Student: The target is the UPF0178 protein HMPREF9453_00014 from Bacillota, or possibly one domain of it.

Target sequence: MKVLIDGDGCPVIAETERAAALYGLEVLIFCDTSHLISSRTSRVILVDQGRDAADWAIISAAKKGDLVITQDYGLASLVLSRKAYGFHQNGWQYRDENIESLLMERYEAGKARRSARNHLKGPPKRDKRQNELFFQRLCAFLEKVKDK

Starting minibinder: QYEVFTMSKEDLEFLREFRETLKALLEEAVEAFDAGDEEKFRRLKQRYNDTDERFFQEFRRRQ

Predicted structure:
Amino acid sequence: MKVLIDGDGCPVIAETERAAALYGLEVLIFCDTSHLISSRTSRVILVDQGRDAADWAIISAAKKGDLVITQDYGLASLVLSRKAYGFHQNGWQYRDENIESLLMERYEAGKARRSARNHLKGPPKRDKRQNELFFQRLCAFLEKVKDK
Amino acid sequence: QYEVFTMSKEDLEFLREFRETLKALLEEAVEAFDAGDEEKFRRLKQRYNDTDERFFQEFRRRQ
Repeated sequence: MKVLIDGDGCPVIAETERAAALYGLEVLIFCDTSHLISSRTSRVILVDQGRDAADWAIISAAKKGDLVITQDYGLASLVLSRKAYGFHQNGWQYRDENIESLLMERYEAGKARRSARNHLKGPPKRDKRQNELFFQRLCAFLEKVKDK
Repeated sequence: QYEVFTMSKEDLEFLREFRETLKALLEEAVEAFDAGDEEKFRRLKQRYNDTDERFFQEFRRRQ
């Protein structure tokens, strides 16, 4: 199993690398030339500018049983079609049976954030607790799949 | 008080058409990938992204 990170806009690169290290997994980070990412432990793969170039590179590198970290539902669907695992940066797994529910949840999460904004001015910052929760959930997933 | 959000028949039909349209674009993208056609794959994925955004904006407007 390799771990492939859709690096454009990913807030959990360090947490993913920590989890992968605990399980001895290779990490590849895909980013375009407009977004500079460096890593001491992971291979960084530079692609042409644009989401679609990263999508092509990720799907080309993904093998059956690999894990892709992405917030892009379309890329996640392609990842699942290649028999790879997909994981969202909020710490949940993409599955064929949950795509429709995820679209509804994406819509309702927008509504829930509007309700929370009535108590908090402006968009909420992603905090350290969300990233730690992702780390814990990713480790739980990796522990489950290693027993296969 | 806990409220259950129940979708109307019209909203469920809109979401079905939305998913079917996006699914068709992704299936074409998979075919382009299997054929090794990077340019066609990238065009189809871009079209998927644009279509998804349009459908999300339309769905929000209906609320």

Where does the binder sit?

Tutor: Its two helices lie across a largely helical site, including the target's W56, L78 and L103 and the charged D52, D55, R82 and E100. Every structure and outcome here is computed, with no measured affinities behind them. Each candidate is compared with the reference, the best design so far.

Student: Is L22R an improvement?

Tutor: No, it's predicted to be a big step backward. The binder's L22, in helix 1, has no steady target contact, and with arginine no reliable pose emerges to explain the loss.

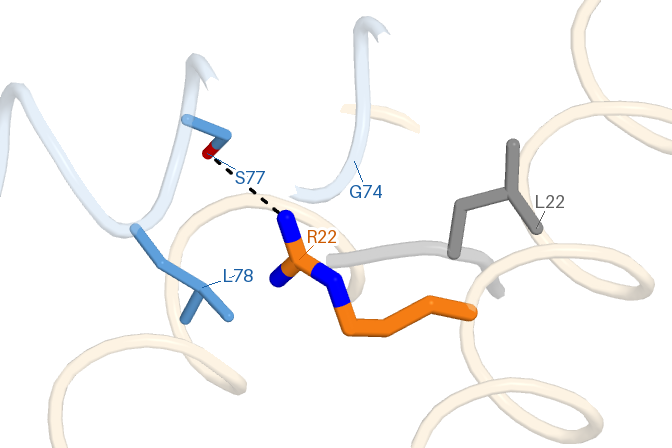
L22R near the target's G74, S77 and L78, with the old side chain gray, the new one orange and target residues blue. Throughout, dashed lines are the polar contacts of just the one model drawn; the description keeps to bonds found in a majority of the models.

Student: Are F5M and F41M likely to hurt?

Tutor: Yes, the predicted damage is large, and the pose becomes uncertain. The binder's loop residue F5 only grazes the target's E108, but F41, in helix 2, rests against the target's D55, W56 and L78. Losing that ring may be the greater cost, though neither substitution appears alone.

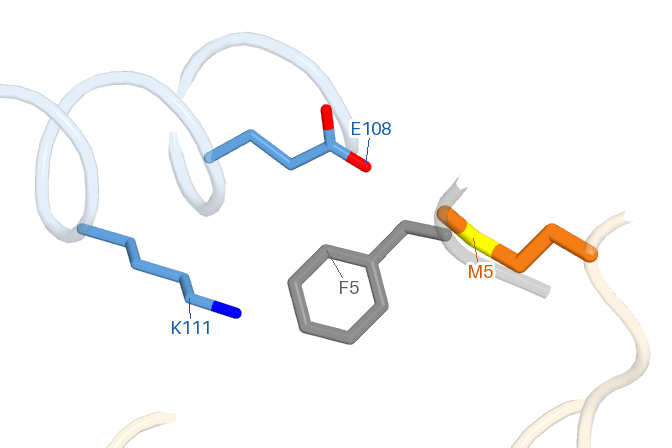
F5M laid onto the earlier pose, beside the target's E108 and K111.

Student: Would I regret ordering L22R with F33V?

Tutor: No, predicted binding improves, making this the reference. At the end of helix 1, valine keeps phenylalanine's contacts with the target's W56, I59 and S60 but loses R82. The pose shifts, and the binder's R22 hydrogen-bonds to the target's S77. Since L22R alone fares badly, the smaller valine may allow a placement that suits arginine.

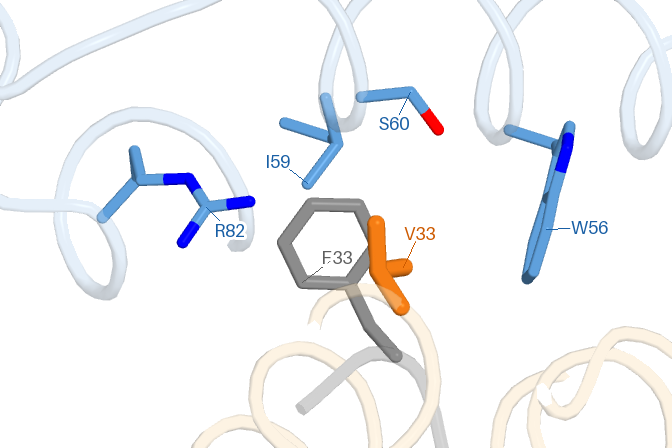
F33V with the target's W56, I59, S60 and R82.

Student: Does Y48M retain, exceed or fall short of the reference's binding?

Tutor: It exceeds it in the prediction and is carried forward. In helix 2, tyrosine skims the target's G74, while methionine skims L78. A flexible, nonpolar chain may fit better there, but such faint contacts don't explain the gain.

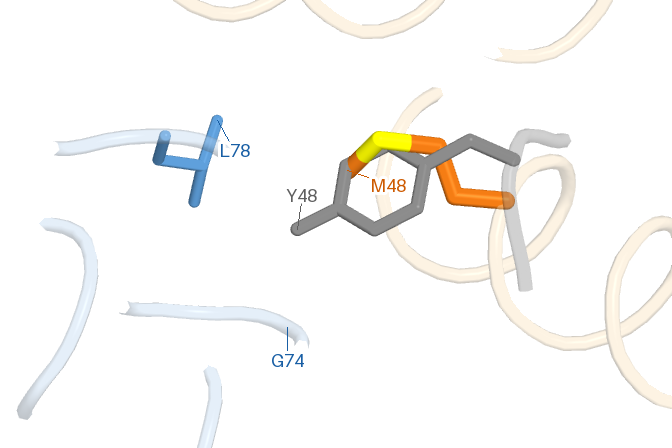
Y48M with the target's G74 and L78.

Student: Are L26F and F59E bad news?

Tutor: Yes, modelled binding suffers badly. In helix 1, F26 adds the target's G74 to leucine's contacts, S77 and L78. In helix 2, E59 gives up phenylalanine's contacts with the target's M104 and Y107. Crowding at 26 or lost hydrophobic packing at 59 could be responsible.

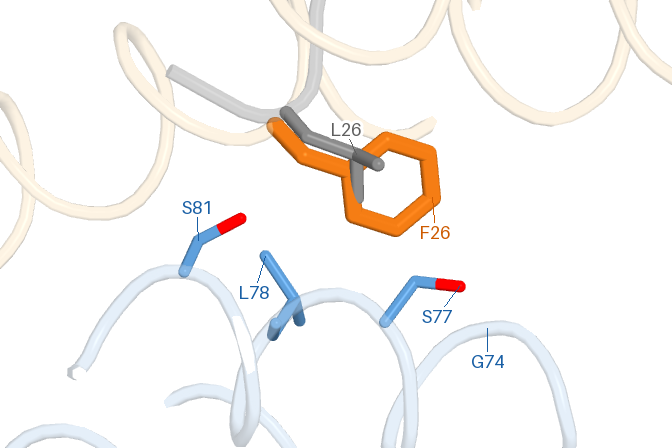
L26F with the target's G74, S77, L78 and S81.

Student: Are F41L and R60M likely to be harmful?

Tutor: Yes, they're predicted to be very harmful, leaving no dependable pose. They remove the binder's ring beside the target's W56 and L78, and a helix 2 arginine touching the target's Y107. Both candidates replacing F41 fare badly, suggesting the ring matters, though each has a second substitution.

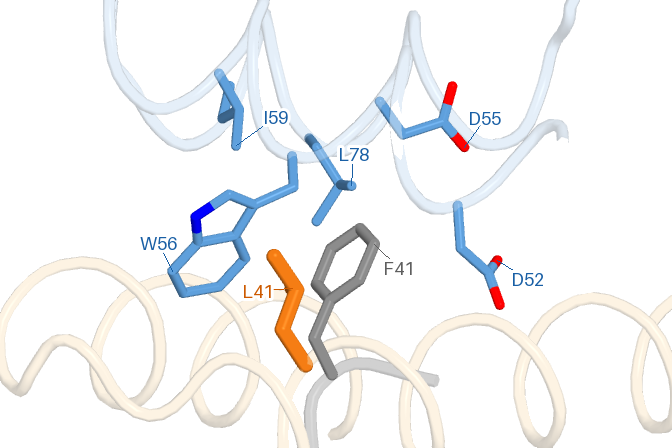
F41L with the target's D52, D55, W56, I59 and L78.

Student: Do E27K and G36Y improve on the reference?

Tutor: No, they're predicted to be on par, so the reference stays. Before and after, position 27 in helix 1 just brushes the target's S81, and loop position 36 brushes W56. Both seem peripheral.

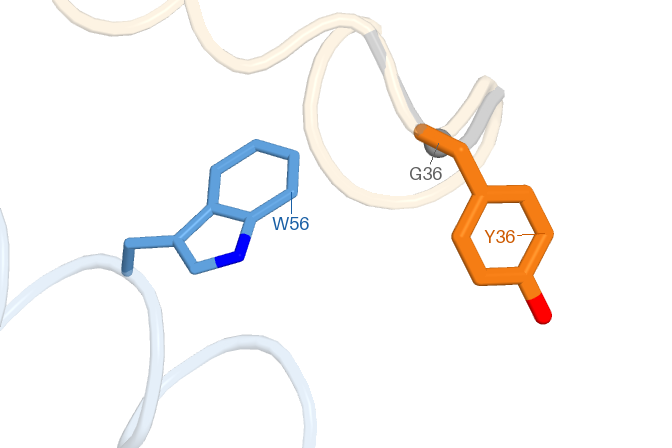
G36Y beside the target's W56.

Student: Will L15F and L26T hurt the interaction?

Tutor: No, it's expected to stay about the same. In helix 1, F15 touches the target's E100 less than leucine does, while the smaller T26 still meets the target's S77 and L78. Neither is kept.

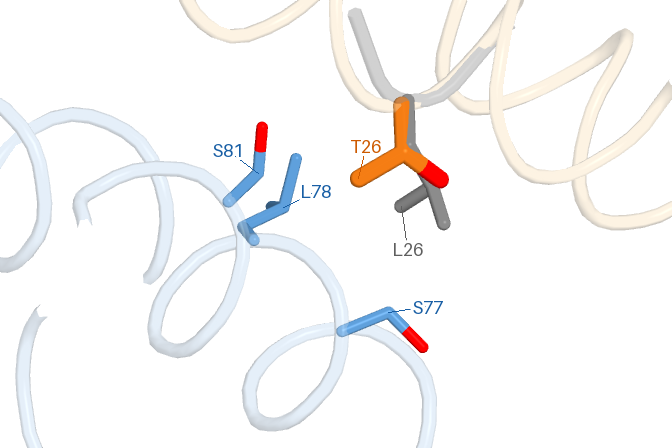
L26T with the target's S77, L78 and S81.

Student: Would I regret L26A with R60A?

Tutor: Not really; predicted binding is about unchanged, as is the reference. The binder's A26 keeps the target's S77 and loses L78, which the binder's V30 now reaches, perhaps compensating. A60 still touches the target's Y107, without the backbone hydrogen bond or a like charge near the target's R114.

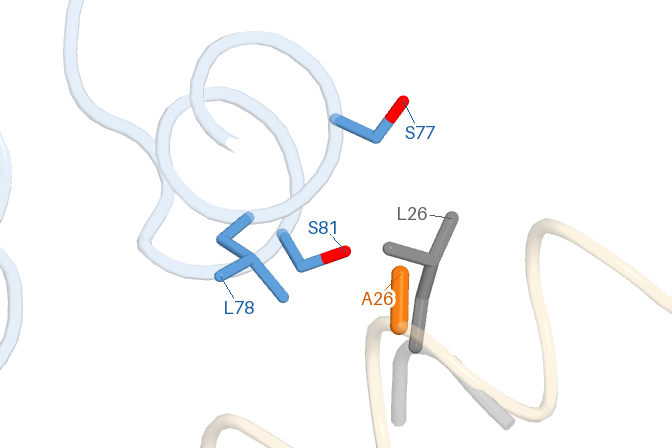
L26A with the target's S77, L78 and S81.

Student: How do V33W and K45R compare with the reference?

Tutor: They fall far short in the prediction, with no trustworthy pose. The binder's V33 sits against the target's W56, I59 and S60, where tryptophan may be too bulky. K45, in helix 2, forms salt bridges with the target's D52 and D55; arginine keeps the charge but changes the geometry. Either could be at fault.

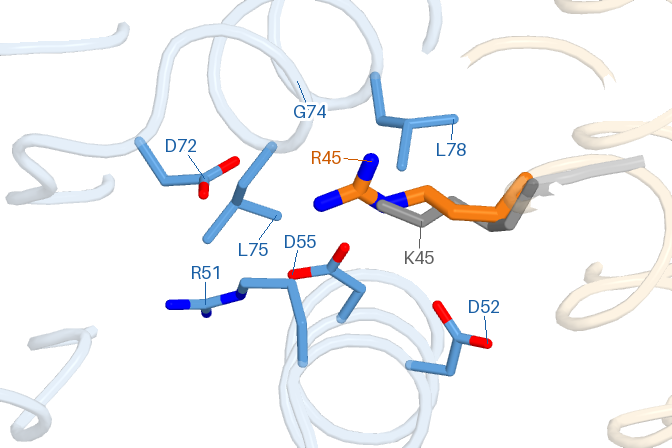
K45R laid onto the earlier pose, near target residues including R51, D52 and D55.

Student: Is V30Q bad news?

Tutor: Yes, computed binding drops sharply. This helix 1 valine nestles against the target's S81 and R82. Glutamine keeps both and adds hydrogen bonds to R82 and the L78 backbone, while neighboring contacts rearrange. Those bonds may not repay burying a longer, polar side chain.

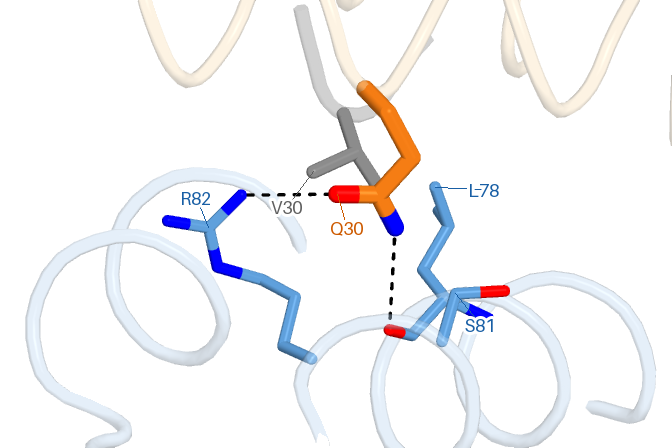
V30Q with the target's L78, S81 and R82.

Student: Is R42V likely to be harmful?

Tutor: No, it's predicted to be neutral and isn't kept. Both side chains lean on the target's D52 from helix 2. The binder's R42 has already lost its salt bridge there with Y48M, so its charge may add little.

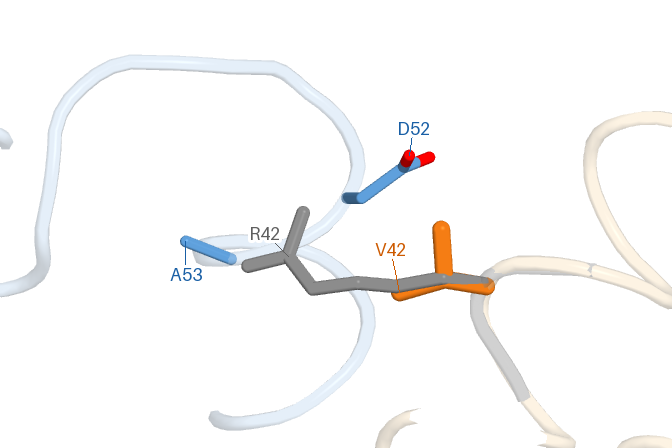
R42V with the target's D52 and A53.

Student: Is L26F with D34E an improvement?

Tutor: No, it's a large predicted setback. In helix 1, E34 preserves aspartate's salt bridge to the target's R82, and F26 again reaches the target's G74. Both L26F candidates lose the bridge from the binder's K45 to the target's D52. That casts suspicion on the ring's bulk, without isolating it.

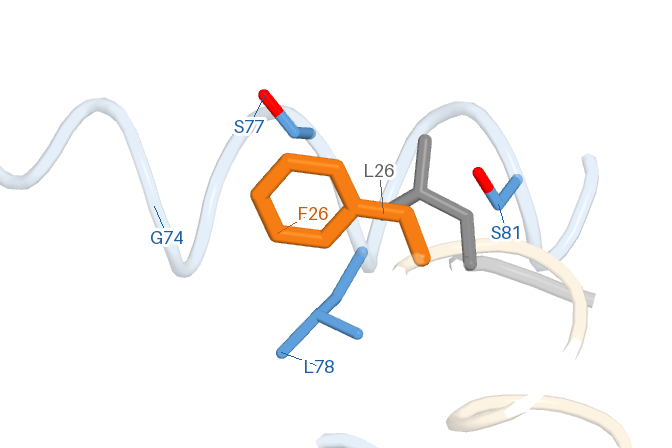
L26F with the target's G74, S77, L78 and S81.

Student: Are R22N and E38V likely to hurt?

Tutor: Yes, predicted binding weakens. The binder's N22 loses arginine's hydrogen bond to the target's S77 and its contact with L103, probably being too short. In helix 2, V38 touches the target's W56 as glutamate does, but may share the blame.

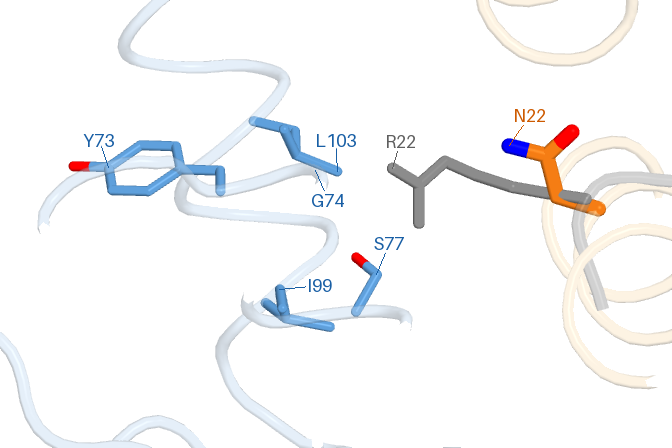
R22N with the target's Y73, G74, S77, I99 and L103.

Student: Would I regret R19S with D52Q?

Tutor: No, predicted binding improves, and this becomes the reference. In helix 1, S19 hydrogen-bonds to the target's E100 in place of arginine's salt bridge, and the binder's R22 takes up that bridge. In helix 2, the binder's Q52 settles against the target's L103, which aspartate hardly reaches. An uncharged side chain plausibly suits that leucine, but either substitution could supply the gain.

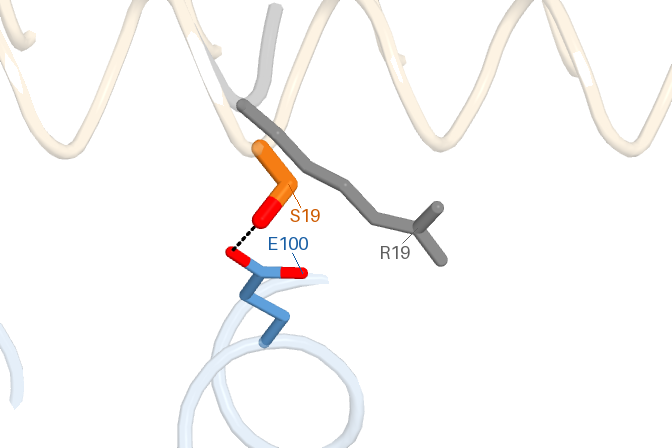
R19S with the target's E100.

Student: Do E38T and F55M retain the reference's binding?

Tutor: No, they're predicted to fall short. In helix 2, T38 still meets the target's W56, and M55 grazes the target's M104, where phenylalanine has no steady contact. The contacts don't explain the decline.

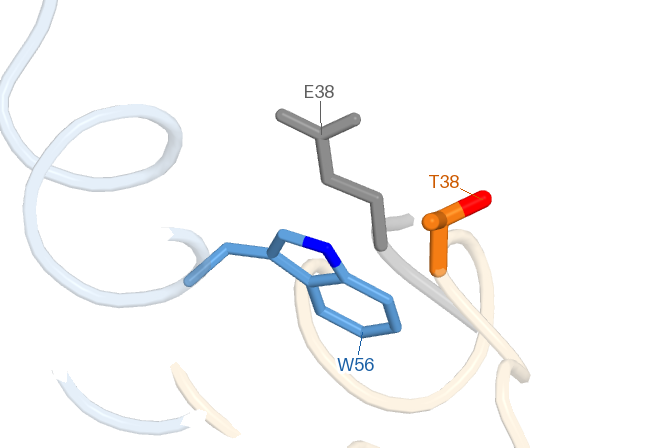
E38T with the target's W56.

Student: Which design is best overall?

Tutor: The one carrying R19S, L22R, F33V, Y48M and D52Q. Its predicted binding is far better than the starting design's, and its modelled interface is confident.

Final sequence: QYEVFTMSKEDLEFLREFSETRKALLEEAVEAVDAGDEEKFRRLKQRMNDTQERFFQEFRRRQ

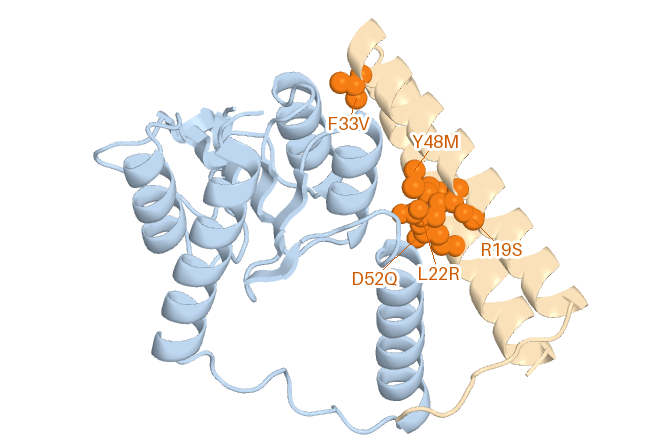
The final complex, with the target pale blue, the binder pale orange and side chains that differ from the start as orange spheres.

Student: What does this target want from a binder?

Tutor: The predictions favor the binder's F41 against the target's W56 and L78, with compact valines at 30 and 33 and a small or medium side chain at 26. Alongside V33, they favor a long, positive R22 reaching the target's S77 and E100. Methionine is preferred to tyrosine at 48, and S19 and Q52 are favored as a pair.

The favored design also pairs K45 with the target's D52 and D55, pairs D34 with the target's R82, and places F56 and F59 on the target's hydrophobic patch around M104.

The predictions argue against glutamine at 30, and against R22 while F33 remains. More tentatively, because these come from paired substitutions, they discourage bulky rings at 26 or 33 and replacing E38, F41, K45 or F59.